Nanobody binding to mosquito NADH dehydrogenase [ubiquinone] 1 alpha subcomplex subunit 2

This site posed a problem of mixed chemistry: a binder had to cover a helix and a neighbouring strand, where charged side chains lay among small polar and hydrophobic ones. All structures and outcomes here were predicted by computation, and none was checked by experiment.

Target sequence: MRLSLLRAARLSPALKELRVHLCQTGEESKGVREFVSSQYAALKRDNPKLPILIRECSGVQPRLWARYEMGKEKSVSLTNAAAADVAKHIAQLGQ

Starting nanobody: QVQLVESGGGVVQPGRSLRLSCAASGSVSKIISMGWYRQAPGKQRELVASIRLRDGITNYADSVKGRFTISRDNSKNTMYLQMNSLKPEDTAVYYCYAIVVEREIGGLREYEVYWGQGTQVTVSS

Computed backbone of the complex, before any changes:
């Protein structure tokens, strides 16, 4: 993939906030839980000024929100997404 | 708040073993997963291993599978990384991390991540 080692984990400054919702037990959030346990820590360290809010609630359908300039938002369902798909969605939203 | 202190790093010859420790203190009952990242000079920090405390599910980087084992001693709030068959490419600073429930209001749980200071592992002839 087109990845620079010097800039691989940095997201665009246009992205102002990420929010990830997940369920602690639901099968639909299995991949999101894996993403959180193994990849979230590095993402947060590599983007220290970007608020990245991981929120768990029982029974919630997993979803990713991105907020940009002027209050614009996009969201993507993470239902049954694999951990790699979660990372891909984040990279796409942070272009 | 959670504090993490790594220990057990050092200089060893290829093929030898080391065991890293990560002692957690503070709000340790709120930790939901822990793990290790490493960073070699000039490279990005990369996952080594993680463990989910609720169900014990572990994850390993492909480069360390079969050689490294992550484990936890609940009575001491300490996580370990047993590193066997060490190779020069395992040379890095190893950082432990913990994912913690920072806030809980009405069933909504927000997470935060804490990092240790790092411990150097050097594998050379």
């Amino acid at each position: 993939m087109r990845l620079s080692l010097l800039r691989a984990a940095r997201l665009s400054p246009a992205l102002k906030e990420l929010r990830v919702h997940l369920c602690q037990t639901g099968e639909e959030s299995k991949g999101v839980r894996e993403f959180v346990s193994s990849q979230y820590a590095a993402l947060k360290r590599d983007n220290p000024k970007l608020p990245i809010l991981i929120r768990e609630c029982s029974g919630v359908q997993p979803r990713l929100w991105a907020r940009y300039e002027m209050g614009k938002e996009k969201s993507v369902s993470l239902t049954n997404a694999a951990a790699a798909d979660v990372a891909k969605h984040i990279a796409q939203l942070g272009q | 708040q959670v504090q993490l202190v790594e220990s057990g790093g050092g200089v060893v010859q290829p093929g030898r073993s080391l065991r890293l420790s990560c002692a957690a203190s503070g709000s340790v009952s709120k930790i939901i997963s822990m793990g290790w990242y490493r960073q070699a000079p000039g490279k990005q920090r990369e996952l080594v291993a993680s463990i989910r405390l609720r169900d014990g599910i572990t994850n390993y980087a492909d480069s360390v599978k079969g050689r490294f084992t992550i484990s936890r001693d609940n009575s001491k709030n300490t996580m370990y990384l047993q590193m066997n068959s060490l190779k020069p490419e395992d040379t890095a600073v190893y950082y432990c991390y913990a994912i913690v429930v920072e806030r809980e209001i009405g069933g909504l749980r927000e997470y935060e991540v804490y990092w240790g200071q790092g411990t150097q592992v050097t594998v050379s002839s």

Residues are numbered sequentially along each chain, without an antibody scheme. Those not marked as the target's belong to the nanobody. Each design was built on and compared with the working design, the best up to that point.

The first design changed glycine 107 to aspartate in CDR3, where the glycine had only grazed target Glu56, Cys57 and Ser58. The predicted effect was positive, and this became the working design. The aspartate grazed the same residues, so the contacts did not explain the gain.

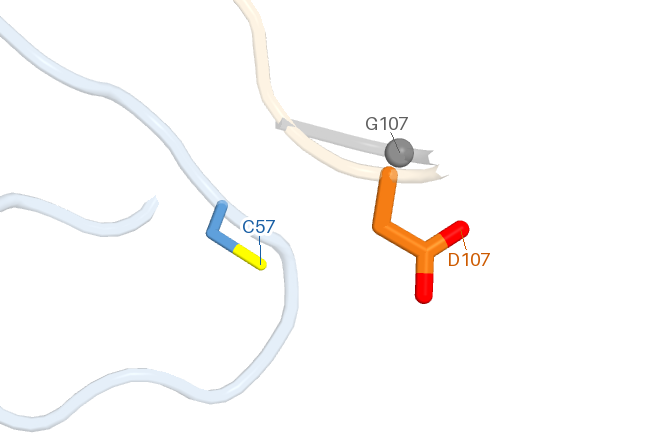
Glycine 107 to aspartate near target Cys57, with the old side chain gray, the new one orange and target residues blue. The close-ups each come from a single predicted structure, whose polar contacts are dashed; the discussion ignores those that don't recur across predictions.

The next design combined valine 100 to isoleucine, aspartate 107 to glycine, tyrosine 111 to leucine and valine 113 to alanine, all in CDR3. Val100 and Asp107 had little contact, whereas Val113 lay against target Tyr40, Ala41 and Lys44. Tyr111 touched target Val36, Ile54 and Glu56 and paired its backbone with Ile54. Together they had a negative predicted effect. The pose shifted, Leu111 bonded to target Tyr40, and backbone pairing with the strand was lost, though no single replacement could be blamed.

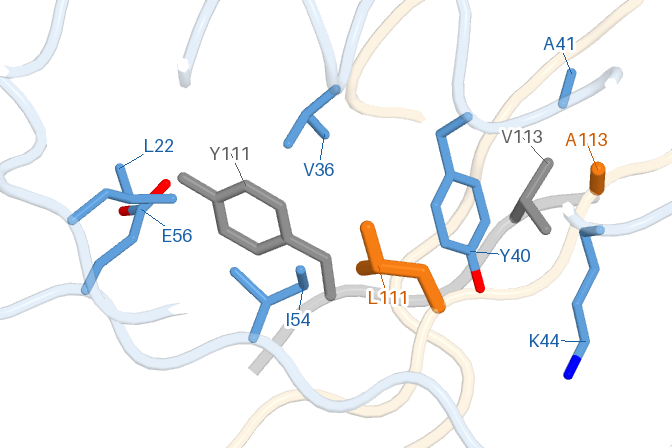
Tyrosine 111 to leucine and valine 113 to alanine, with target Val36, Tyr40, Ala41 and Ile54.

Glutamate 112 to tyrosine altered a CDR3 residue that only brushed target Tyr40. The predicted effect was strongly negative. The tyrosine made no more contact, and Arg109 lost its hydrogen bond to target Gln24, which hardly explained so large a drop.

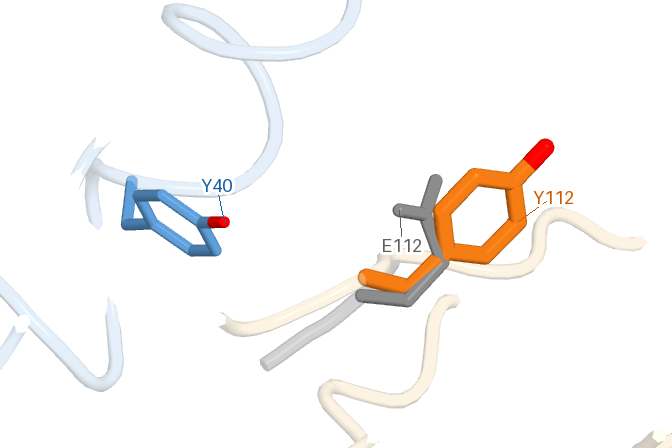
Glutamate 112 to tyrosine beside target Tyr40.

Tyrosine 111 to leucine was then tried alone, at the residue spanning target Val36 and the strand. Its predicted effect was negative. Leucine again bonded to target Tyr40, and the backbone bonds from position 111 to target Ile54 and from Arg109 to target Glu56 disappeared. The tyrosine probably helped hold CDR3 in register with the strand.

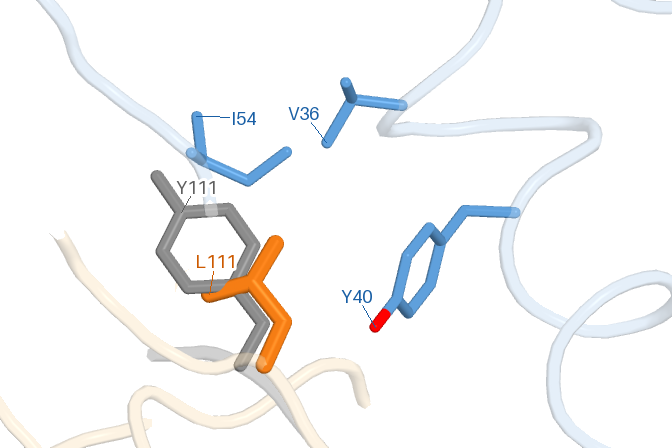
Tyrosine 111 to leucine among target Val36, Tyr40 and Ile54.

Another design joined arginine 52 to tyrosine, tyrosine 97 to asparagine, isoleucine 99 to leucine and tyrosine 111 to phenylalanine. Arg52, in CDR2, touched target Ser37 near the like-charged target Arg33. In CDR3, Tyr97 bonded to the backbone of target Ser37, Ile99 rested on target Tyr40, and Tyr111 held the strand. The predicted effect came out negative. In a shifted pose, Tyr52 covered the helix and bonded to target Glu56, but Asn97 lost the helix bond and Phe111 the strand pairing. Those losses may have outweighed the gains.

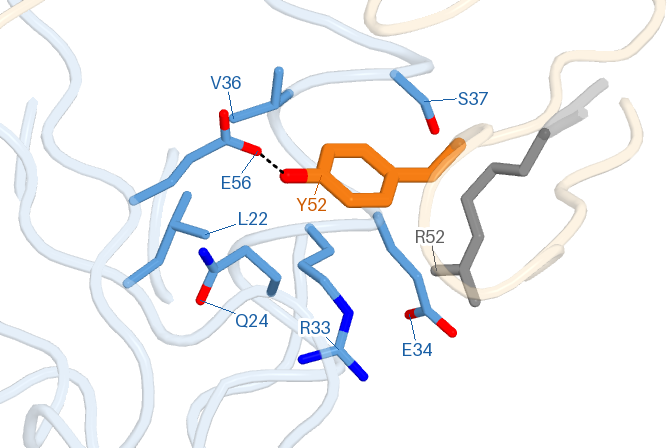
Arginine 52 to tyrosine, with target Arg33, Val36, Ser37 and Glu56.

Isoleucine 32 to tryptophan enlarged a CDR1 residue with no steady contact. This had a negative predicted effect. The indole lay on target Arg33, Val36 and Ser37, and Ser33 gained a hydrogen bond to that serine, but Ile99 left target Tyr40. The new packing may have come at CDR3's expense.

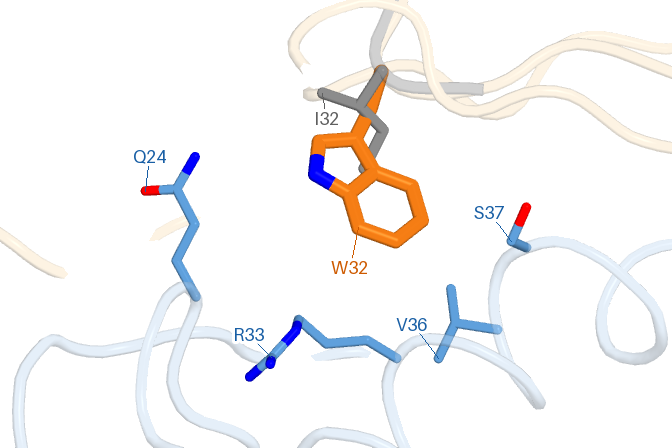
Isoleucine 32 to tryptophan near target Arg33, Val36 and Ser37.

Arginine 109 to asparagine changed a CDR3 residue that hydrogen-bonded to target Gln24 and held target Glu56 by a salt bridge and backbone pairing. The predicted effect was heavily negative. The pose moved, Asn109 took over Tyr111's pairing with target Ile54, and Glu110 lost target Arg55. A short, neutral side chain could not form the salt bridge, which may have let the loop slip.

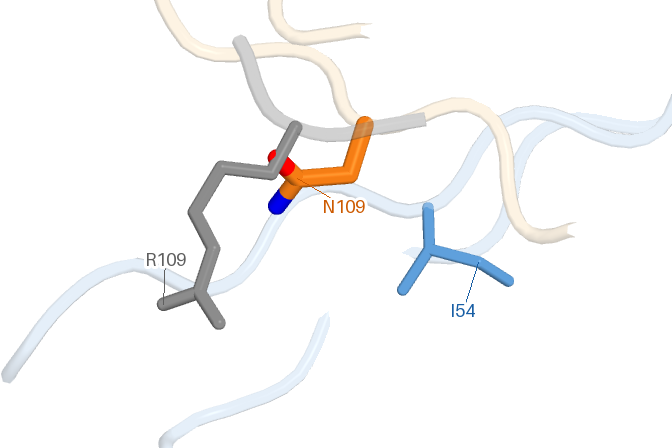
Arginine 109 to asparagine beside target Ile54.

A further design carried isoleucine 99 to phenylalanine, leucine 108 to threonine, arginine 109 to asparagine and tyrosine 111 to arginine. Ile99 had touched target Tyr40 and Leu108 target Arg55, while the other two paired with the strand. The predicted effect was strongly negative, and no reliable binding arrangement emerged. Disturbing both helix and strand contacts was perhaps too much.

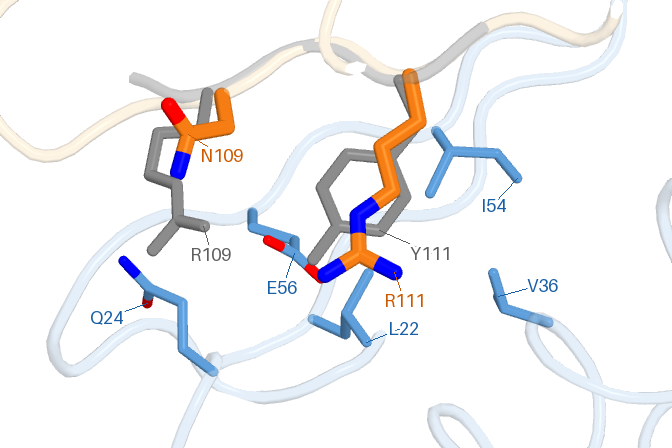
Tyrosine 111 to arginine and arginine 109 to asparagine, with target Gln24, Ile54 and Glu56.

Next came arginine 52 to lysine, arginine 54 to phenylalanine, leucine 108 to tyrosine and tyrosine 111 to arginine. The CDR2 arginines had touched target Ser37 and skimmed target Gln24 and Thr25, respectively; Leu108 and Tyr111 lay along the strand. The set had a large negative predicted effect. Tyr108 packed more widely, and Arg111 kept the backbone pairing and added a salt bridge to target Glu56. However, both CDR2 positions came away, and Ser33 and Ser50 left the helix, which may have cost more.

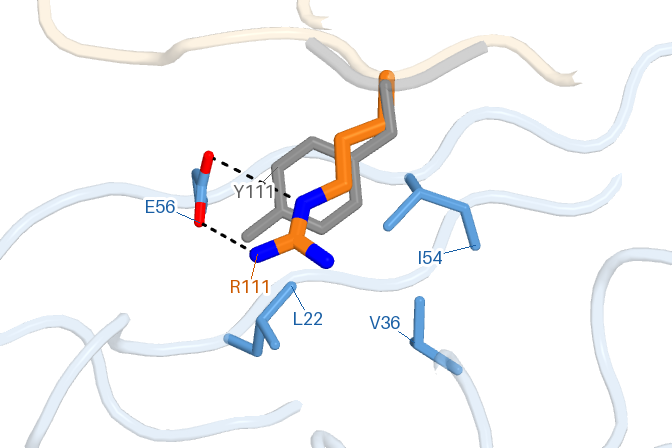
Tyrosine 111 to arginine, with target Val36, Ile54 and Glu56.

Serine 50 to threonine, arginine 52 to glutamate, arginine 109 to asparagine and valine 113 to glutamine were made together. The old residues had touched target Ser38, Ser37, Glu56 and the Tyr40 patch, respectively. The predicted effect was sharply negative. Thr50 made little contact, Glu52 bonded to target Ser37, and Gln113 packed as valine had. Asn109 kept its backbone pairing this time, suggesting that the arginine side chain itself mattered, although the other replacements clouded the comparison.

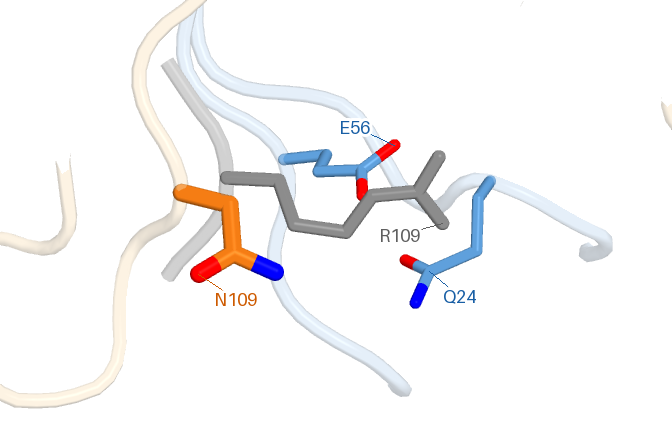
Arginine 109 to asparagine near target Gln24 and Glu56.

Isoleucine 99 to tyrosine put an aromatic ring at the residue resting on target Tyr40. Its predicted effect was strongly negative, with no dependable model of the complex. As with phenylalanine earlier, the ring was probably too bulky for the space against the helix.

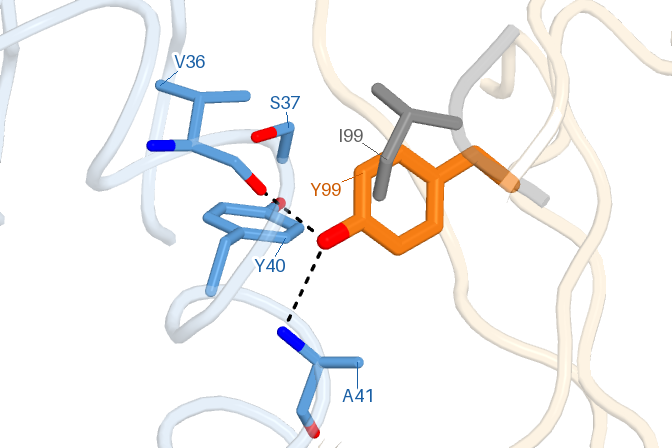
Isoleucine 99 to tyrosine, with target Val36, Ser37, Tyr40 and Ala41.

Serine 33 to glycine removed a CDR1 side chain that touched target Ser37. The predicted effect was about neutral, and the working design was kept. That contact vanished, as did Ser50's with target Ser38, so both apparently contributed little.

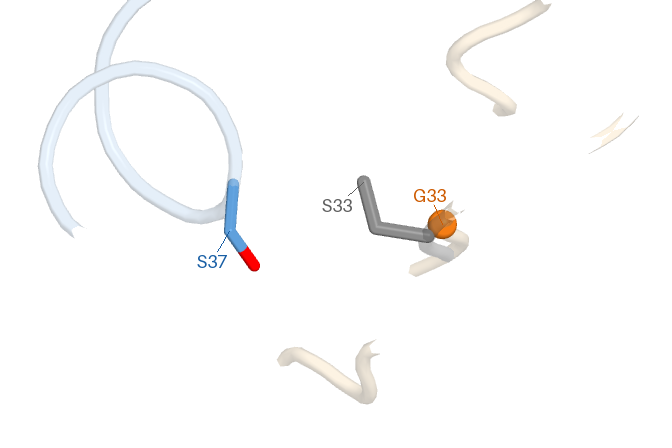
Serine 33 to glycine beside target Ser37.

Arginine 109 to aspartate reversed the charge facing target Glu56. A large negative effect was predicted. Asp109 paired with target Ile54 in place of Tyr111, and target Arg55 exchanged Glu110 for Asp107. Loss of the salt bridge, perhaps with repulsion between the acids, probably pushed the loop out of register.

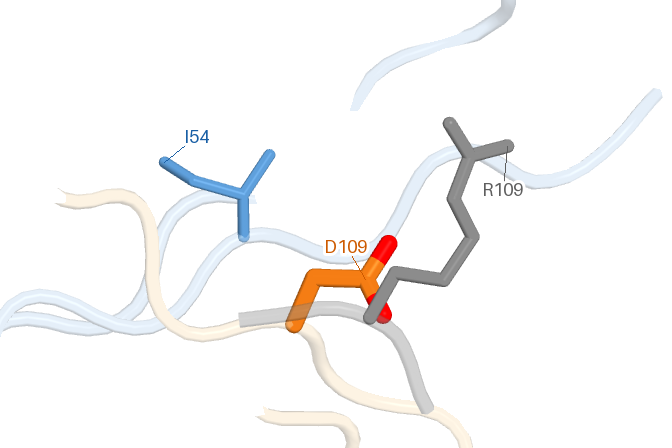
Aspartate in place of arginine 109, beside target Ile54.

The following design made serine 29 to glycine, arginine 54 to alanine, isoleucine 99 to valine and glutamate 110 to aspartate. Ser29 had no steady contact and Arg54 little; Ile99 touched target Tyr40, and Glu110 both packed and formed a salt bridge with target Arg55. The predicted effect was heavily negative. Val99 kept its contact and Asp110 the salt bridge, but the shorter acid no longer packed, and Arg52 left target Ser37. Looser packing was a possible cause.

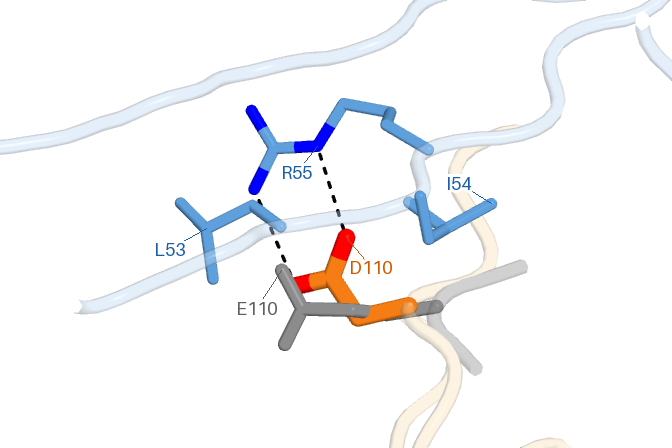
Glutamate 110 to aspartate, with target Leu53, Ile54 and Arg55.

Arginine 54 to alanine, on its own, trimmed the residue skimming target Gln24 and Thr25. The predicted effect was roughly neutral, and it was not adopted. Alanine made no steady contact, so the arginine seemed dispensable, and the previous drop probably involved the other replacements.

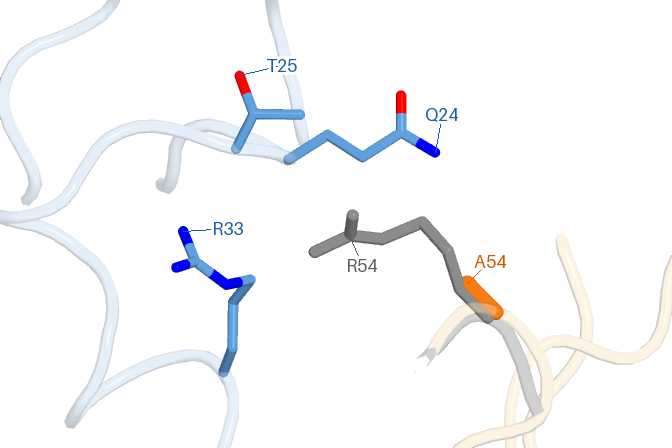
Arginine 54 to alanine near target Gln24, Thr25 and Arg33.

Isoleucine 32 to tryptophan returned alongside arginine 52 to leucine, leucine 108 to methionine and valine 113 to alanine. Ile32 had been free, Arg52 close to target Arg33, Leu108 on target Arg55, and Val113 on the target's Tyr40 patch. The predicted effect was positive, making this the working design. Trp32 and Leu52 both covered target Arg33 and Ser37, Met108 extended to target Cys57, and Ala113 still touched target Tyr40 and Ala41. Ile99 stayed on target Tyr40. Leucine may have relieved repulsion and made room for the tryptophan, but the gain belonged to the set.

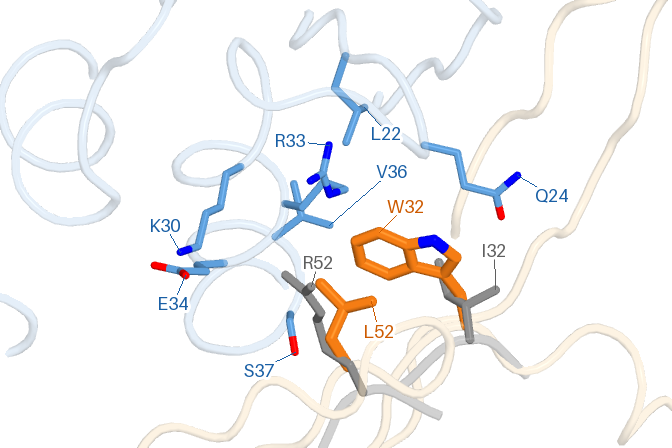
Arginine 52 to leucine and isoleucine 32 to tryptophan, with target Arg33, Val36 and Ser37.

Tyrosine 111 to leucine was repeated in this background, where the tyrosine still lay on target Ile54 and Glu56. Here the predicted effect was strongly negative. Leucine again traded strand pairing for a bond to target Tyr40, while Ser33 and Tyr97 lost contacts with target Ser37. The added helix packing apparently could not stand in for the tyrosine.

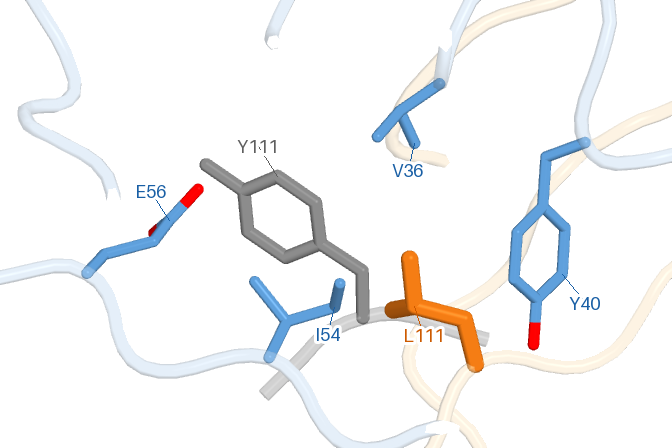
Tyrosine 111 to leucine, with target Val36, Tyr40, Ile54 and Glu56.

Tryptophan 32 to serine, isoleucine 99 to tryptophan, arginine 109 to tyrosine and glutamate 110 to phenylalanine changed two helix-packing residues and the partners of target Glu56 and Arg55. The predicted effect was severely negative, with no credible placement on the target. Bulk at position 99 and the removal of the salt bridges were both plausible causes.

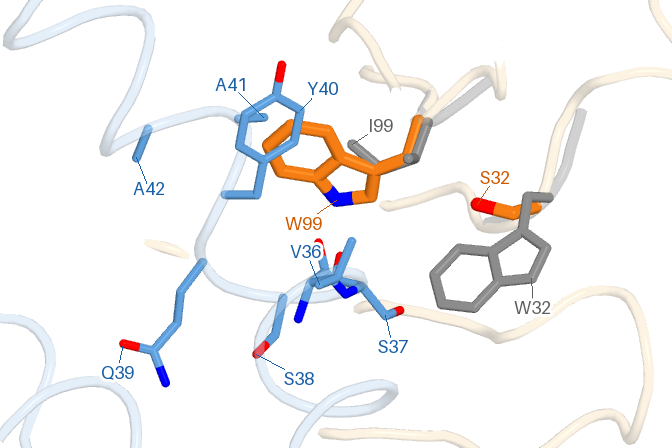
Isoleucine 99 to tryptophan and tryptophan 32 to serine, overlaid on the working design's pose by target Val36 to Ala42.

The best design overall carried Trp32, Leu52, Asp107, Met108 and Ala113. It was predicted to be far better than the start, with a confidently modelled interface.

Final nanobody: QVQLVESGGGVVQPGRSLRLSCAASGSVSKIWSMGWYRQAPGKQRELVASILLRDGITNYADSVKGRFTISRDNSKNTMYLQMNSLKPEDTAVYYCYAIVVEREIGDMREYEAYWGQGTQVTVSS

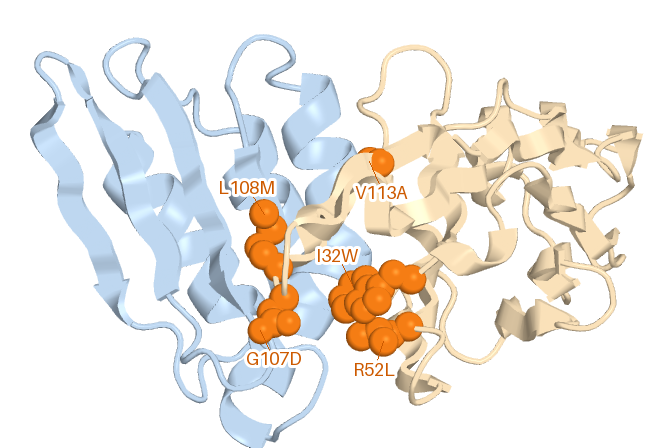
The final complex, with the target pale blue, the nanobody pale orange and side chains that differ from the start as orange spheres.

The predictions favored a CDR3 paired with the target strand, with arginine at 109 facing target Glu56, tyrosine at 111 on target Ile54 and, less certainly, glutamate at 110 against target Arg55. On the helix, they favored a compact aliphatic residue at 99 and tryptophan at 32 as part of the set with Leu52, Met108 and Ala113. Tyr97 and the framework residues Tyr37, Leu47 and Trp115 completed that face, though none was tested singly. Asp107 and Glu112 were preferred for unclear reasons, while positions 33 and 54 tolerated trimming. The predictions argued against aromatics at 99, neutral or acidic residues at 109, leucine at 111 and tyrosine at 112.